How can a small protein grip a surface where charged and polar side chains, already well served by water, lie among aromatic and aliphatic ones? Covering a nonpolar group tends to pay, while covering a polar one has a cost unless the binder supplies a new partner. That is the problem posed by this site on the bacterial glutathione transferase FosA. The structures and binding effects described here, however plausible, are predictions and have not been measured.

The target sequence is: MITGLNHLNLSVSNIEKSFSFYTQKLNCKPLAKWKRGAYLLAGDLWLCLSLKSNTDSQISSDYTHYAFTVTPEKLKWYRQNIEQLNLNLWQENTSEGDSLYILDPDHHKLELHIGNWQTRLAATKQNPYEDMIFFD

The starting minibinder, 91 residues long, is: MSEELFAALKKLAAILEKAYGDQVDGLKANIEFAESGYSEAAEFAEDMADTLSFMIIEADELEKEGKITKEDKEYLFRVRDAVRRYYRENR

Modelled complex:
Amino acid sequence: MITGLNHLNLSVSNIEKSFSFYTQKLNCKPLAKWKRGAYLLAGDLWLCLSLKSNTDSQISSDYTHYAFTVTPEKLKWYRQNIEQLNLNLWQENTSEGDSLYILDPDHHKLELHIGNWQTRLAATKQNPYEDMIFFD
Amino acid sequence: MSEELFAALKKLAAILEKAYGDQVDGLKANIEFAESGYSEAAEFAEDMADTLSFMIIEADELEKEGKITKEDKEYLFRVRDAVRRYYRENR
């Protein structure tokens, strides 16, 4: 029986760049750093960085990504400062008011999101997707 | 990288903590890691210059809100420029 997500580990090509990206641009809390890794907190999530000799430099076409919670104020700030922060987007920021889709230094797909699962269910109950079923 | 520049970075981090709070924890960790000899100097300087440039984006608003002084903002610019100069000279 699973009771939660214990941690997420990301393979990175450069510990220095990735540590700075997550602590400075995303405000993760540093817990530990060494030449081959780092431990961070993204809110309450234990996030691990591990140095790997080869990471794929290509941006994957699949939709697999990791979403972090931000406040509405911070999402607006990120959106206004994409160029100054040198953020790379993997999905266009069209009509989506709730999310910004960014790449980390190794092209891991990230999302900055202001909602949660409860707000998503409430919204989709008003306008369900095709064949969508809800469970109580 | 010189002891003088590390001292300036540590002084700056202490100043910024008053307005940025826990947002400087990563900055302080990077300074300590680099000062201990575990960072490549040119890479550290590039990443630090980018970090300080990022913090400058918020500095005007924080000054308007009274959370940092004009003098603290000016020091942030000076230290960022010193780090950029070091990077250009050692890249």

The binder meets the target with its second and third helices and the loop between them. Each variant is made from the best design so far, called the current lead, and is compared with it. All edits are to the binder.

Answer with up, down, or flat: how does p.Asp47Asn affect predicted binding? Down, by a wide margin. Binder Asp47, in helix 3, only grazes target Glu16, Lys17 and Ser20. Asparagine keeps its size and removes its charge, yet the variant has no reliable placement on the target. Such faint contacts do not explain so large a loss.

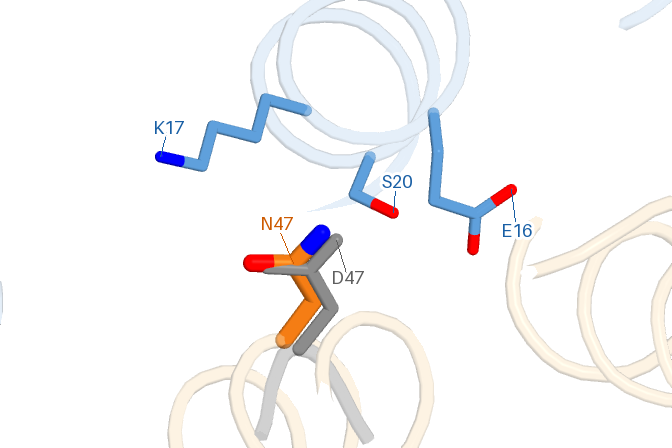
The p.Asp47Asn edit, with the old side chain in gray, the new one in orange, and target Glu16, Lys17 and Ser20 in blue. Only one of the repeated predictions is pictured each time, with dashes for its possible hydrogen bonds; the text counts only contacts that most of the models share.

Does p.Thr51Gln make the modelled binder–target association less stable? Yes, much less stable. Binder Thr51, in helix 3, rests against target Gln24, and with glutamine no convincing complex emerges. A longer, more flexible side chain may fit poorly where the compact, branched threonine sits.

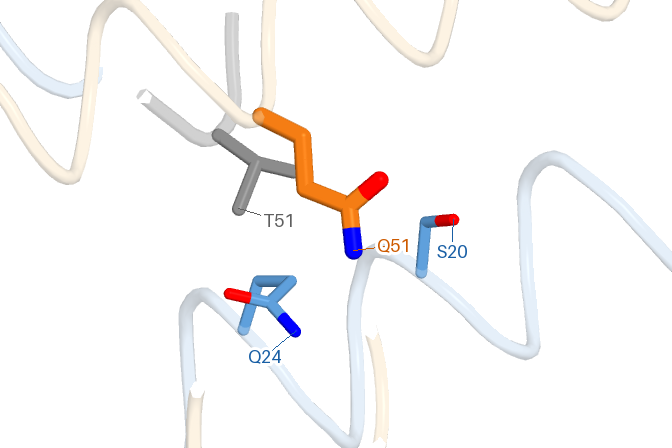
The p.Thr51Gln edit beside target Ser20 and Gln24.

True or false: the variant with p.Ser39His and p.Glu58Phe would outperform the current lead in binding. False, it is predicted to underperform badly. Binder Ser39, in the loop, hydrogen-bonds to target Glu16, while binder Glu58, in helix 3, forms a salt bridge with target Lys74 and lies against Trp77. With rings at both positions, the binding arrangement becomes uncertain. Losing either polar interaction could be responsible, but the two edits cannot be separated.

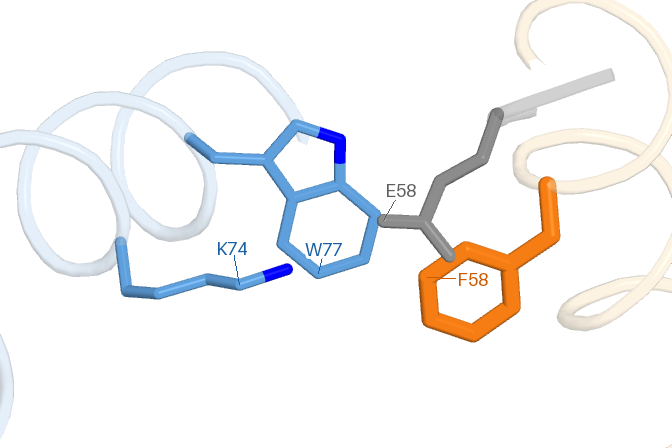
The p.Glu58Phe edit with target Lys74 and Trp77.

The p.Glu43Ser variant and the current lead bind about equally: true or false? False; the variant is predicted to bind worse. Binder Glu43, in helix 3, makes only glancing contact with target Asn14, and the serine variant cannot be placed with confidence. Glutamate's reach or charge may matter, though that light contact is thin evidence.

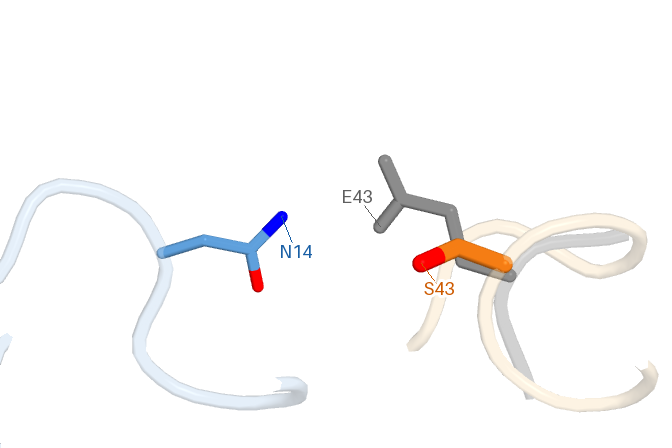
The p.Glu43Ser edit near target Asn14.

Would p.Leu27Glu together with p.Glu58Leu make the binder better? Probably not; its computed binding looks far worse. Binder Leu27, in helix 2, just brushes target Gln24, and binder Glu58 meets target Lys74 and Trp77. The variant settles into no clear position. Leucine cannot form the salt bridge, and a new charge at position 27 might disturb the binder's own packing, but neither edit can be blamed alone.

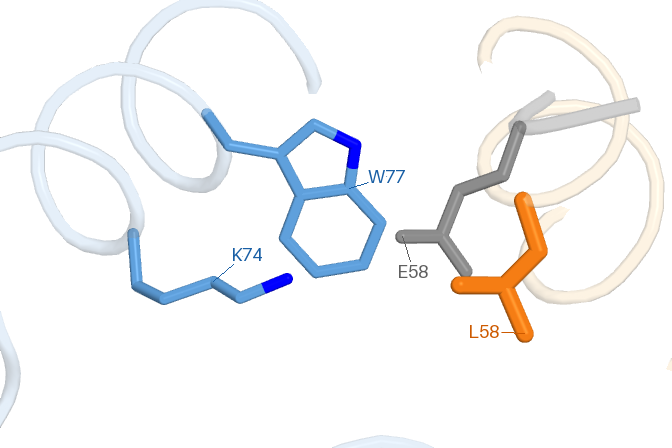
The p.Glu58Leu edit with target Lys74 and Trp77.

Up, down, or flat: where does p.Phe54Met send predicted binding? Sharply down. Binder Phe54, in helix 3, nestles among target Gln24, Lys25, Trp77 and Leu85, whereas the methionine variant has no dependable bound arrangement. Both residues are nonpolar, so keeping that character is apparently not enough here.

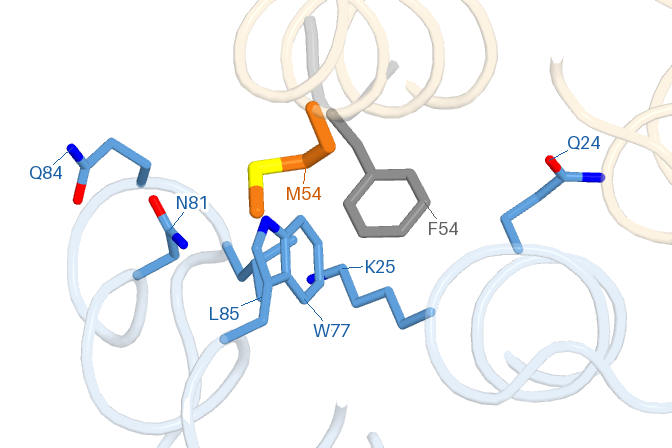
The p.Phe54Met variant laid onto the earlier design's pose, with target Gln24, Lys25, Trp77, Asn81, Gln84 and Leu85.

Does p.Thr51Asp make the association less stable? Yes, it is expected to become far less stable. Binder Thr51 leans on target Gln24, but with aspartate the complex is no longer well defined. Aspartate is short, so length alone cannot account for both results at this position. Both replacements lack threonine's β-branch and methyl group, which suggests that this shape is useful.

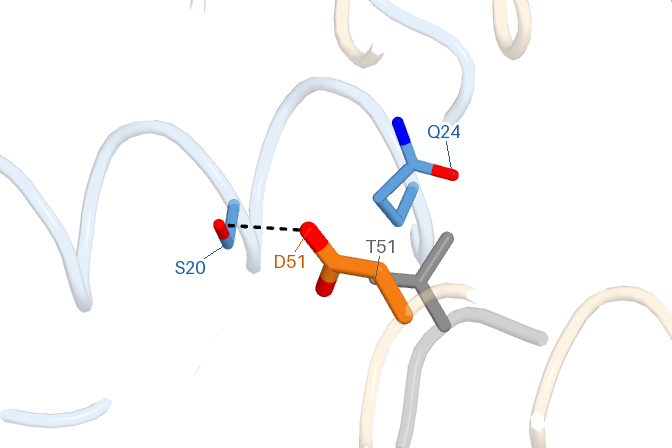
The p.Thr51Asp edit beside target Ser20 and Gln24.

True or false: the p.Leu27Ile variant would outperform the current lead. False, its predicted binding falls far short. Binder Leu27 scarcely reaches target Gln24, yet its isomer leaves the binder without a trustworthy placement. The target contacts do not explain this; β-branching may suit helix 2 or its packing less well.

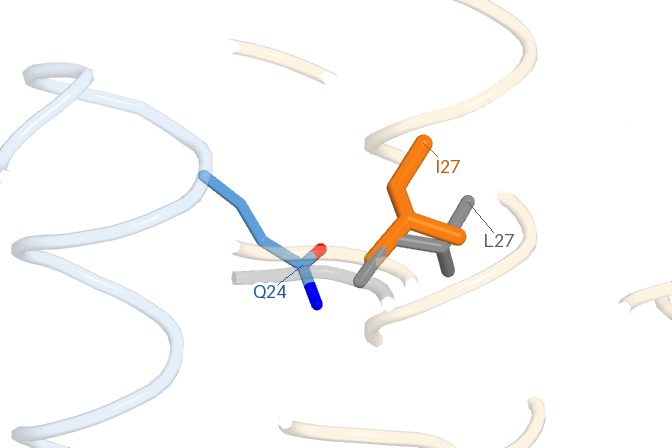
The p.Leu27Ile edit near target Gln24.

Is it true that the p.Phe54Asp variant and the current lead, still the starting design, bind about equally? No; the variant is predicted to bind better. Binder Asp54 gives up the ring's contacts with target Gln24 and Trp77, stays against Leu85, and forms a salt bridge with Lys25. Pairing with that lysine's charge seems worth more than the nonpolar contact that phenylalanine or methionine can offer. This variant becomes the current lead.

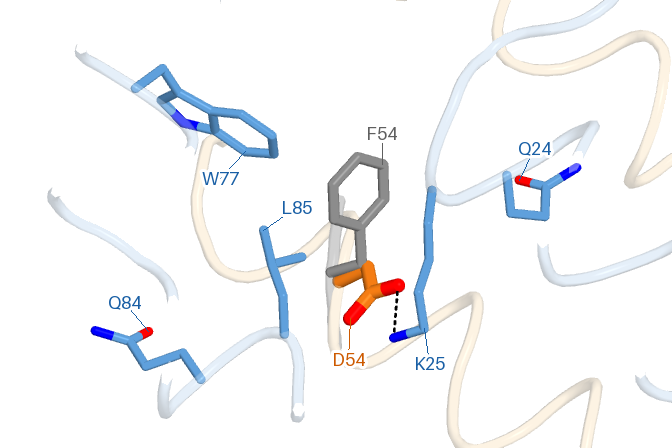
The p.Phe54Asp edit among target Gln24, Lys25, Trp77, Gln84 and Leu85.

Would p.Gln23Arg together with p.Asp50Glu make the binder better? Probably, yes, and the predicted gain is large. In the current lead, Gln23 of helix 2 skims target Gln24 and Asn27; arginine does the same and also brushes target Trp77. Binder Asp50, in helix 3, has no consistent target partner, whereas glutamate, one methylene longer, forms a salt bridge with target Lys25. That bridge is a plausible contributor, but neither edit is tested alone, so the credit belongs to the pair. Both are carried forward.

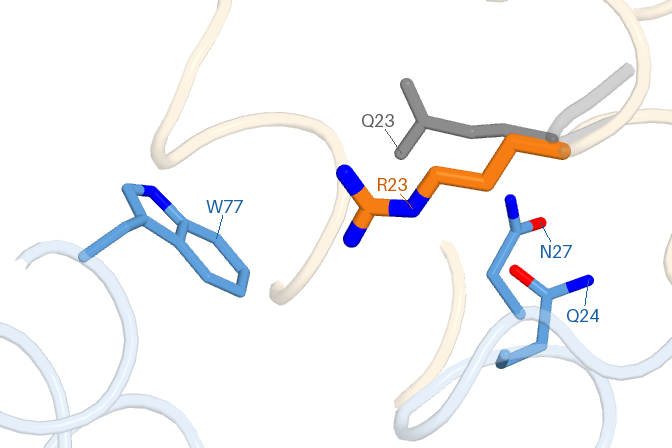
The p.Gln23Arg edit with target Gln24, Asn27 and Trp77.

Answer with up, down, or flat: how does p.Glu50Gln affect computed binding? Down. Binder position 50 trades its salt bridge with target Lys25 for a hydrogen bond to target Asn86. Glutamine has nearly the same reach as glutamate, so the comparison suggests that the negative charge itself matters. Glu50 stays.

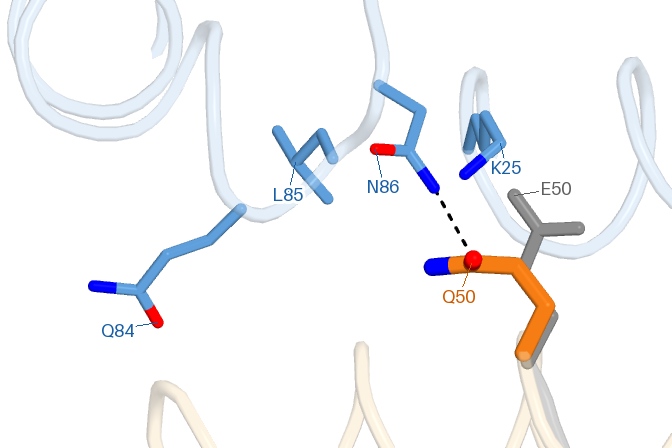
The p.Glu50Gln edit with target Lys25, Gln84, Leu85 and Asn86.

Does p.Asp25Glu make the modelled association less stable? Yes, it becomes less stable. Binder Asp25, in helix 2, sits against target Pro30, and glutamate keeps both that contact and the charge. The contacts leave the loss unexplained, although a more flexible side chain generally costs more to hold still.

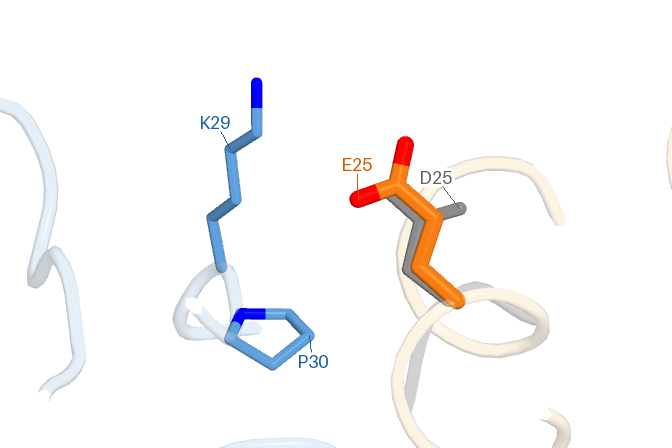
The p.Asp25Glu edit beside target Lys29 and Pro30.

True or false: the p.Phe33Glu variant would outperform the current lead in binding. False, it is expected to do far worse. Binder Phe33, in helix 2, lies across target Lys33, Trp34 and Lys35, and with glutamate no credible binding mode remains. An acid might seem a natural partner for lysines, but they also have long hydrocarbon stems. This patch appears to favor a broad nonpolar ring over an opposite charge.

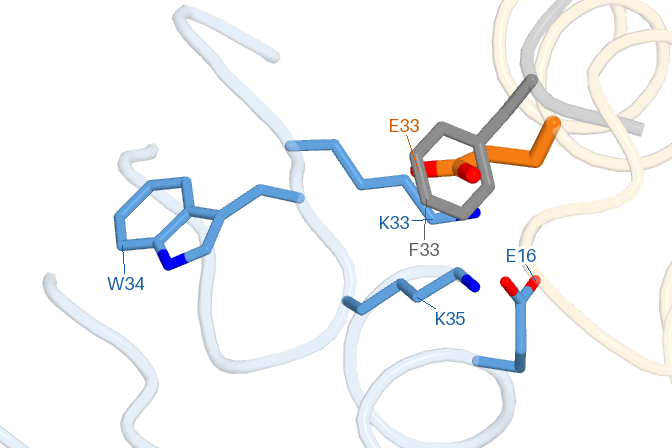
The p.Phe33Glu variant laid onto the earlier design's pose, with target Glu16, Lys33, Trp34 and Lys35.

The p.Asp47Val variant and the current lead bind about equally: true or false? False; the variant is predicted to bind better. In the current lead, binder Asp47 sits close to the like charge of target Glu16. Valine removes that conflict and fits against target Glu16 and Lys17. Asparagine is also neutral yet fares badly, so nonpolar packing probably contributes, though that edit belongs to an earlier design with different contacts here. Val47 is carried forward.

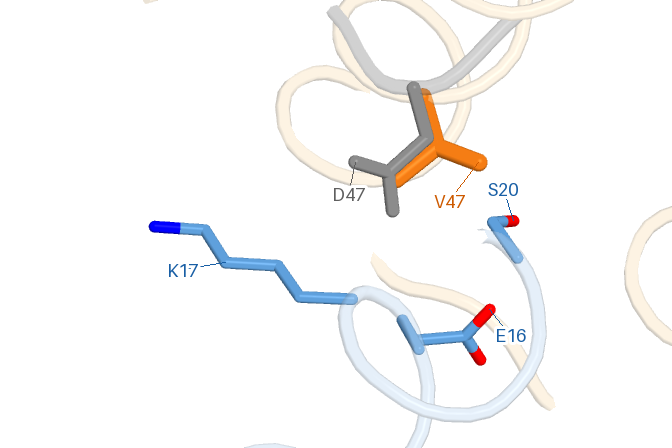
The p.Asp47Val edit with target Glu16, Lys17 and Ser20.

Would p.Ile57Ala make the binder better? Probably not; predicted binding looks much worse. Binder Ile57, in helix 3, spans target Asn81, Gln84 and Leu85, while alanine reaches only Gln84. The larger nonpolar side chain is likely needed to fill the space against this target helix.

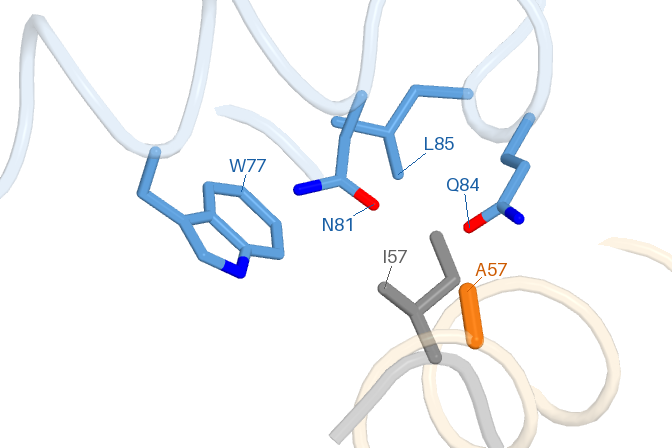
The p.Ile57Ala edit with target Trp77, Asn81, Gln84 and Leu85.

Up, down, or flat: what does p.Asp54Glu do to predicted binding? Down. Binder Glu54 keeps the salt bridge with target Lys25 and the contact with Leu85, and also presses against that lysine. A helical turn away, however, binder Ile57 loses touch with target Asn81. The longer acid may shift helix 3 enough to loosen its neighbor's fit, so Asp54 stays.

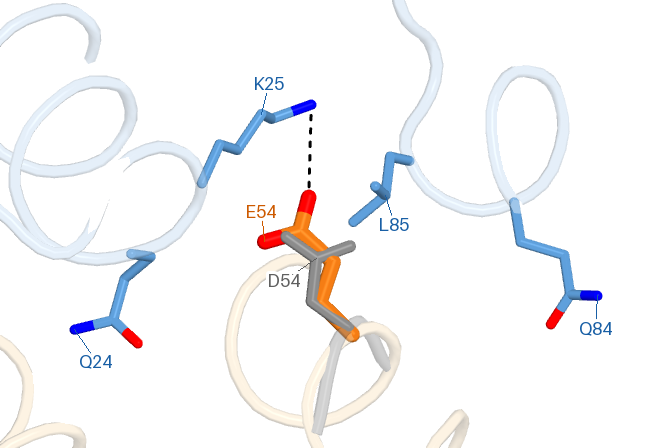
The p.Asp54Glu edit with target Gln24, Lys25, Gln84 and Leu85.

The best design overall carries p.Gln23Arg, p.Asp47Val, p.Asp50Glu and p.Phe54Asp. It is predicted to bind far better than the starting design, and its interface is modelled with confidence.

Its sequence is: MSEELFAALKKLAAILEKAYGDRVDGLKANIEFAESGYSEAAEFAEVMAETLSDMIIEADELEKEGKITKEDKEYLFRVRDAVRRYYRENR

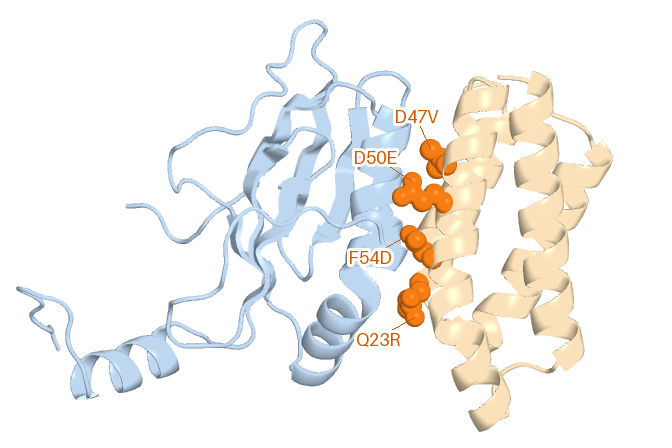
The whole final complex, with the target in pale blue, the binder in pale orange, and side chains that differ from the start as orange spheres.

What does this target want from a binder? Along helix 3, the predictions favor acids of suitable reach around target Lys25: glutamate at binder position 50 and the shorter aspartate at 54. They favor branched side chains alongside these, with Val47 against target Glu16 and Lys17, Thr51 against target Gln24, and Ile57 across target Asn81, Gln84 and Leu85. Flanking this stretch in the best design, binder Glu43 hydrogen-bonds to target Asn14, despite the nearby charge of Glu16, and binder Glu58 rests on target Trp77.

On helix 2, the predictions favor an aromatic ring at position 33, the short Asp25 against target Pro30, and leucine at 27. Binder Ala29 and Asn30 cover target Phe19, with Asn30 also hydrogen-bonding to target Ser20 and Lys33. Binder Asp22, Tyr38 and Ser39 meet target Asn27, Lys35 and Glu16, respectively. None of those five binder residues is varied alone, and neither is Arg23, which ends up near the like charge of target Lys74.

The predictions argue against neutralizing binder Glu50, shrinking Ile57 or Glu43, lengthening Asp25 or Asp54, or replacing Phe33 with an acid merely because lysines are near. They also advise caution with mild-looking swaps such as p.Leu27Ile, p.Asp47Asn and p.Phe54Met, each of which is computed to cost a great deal.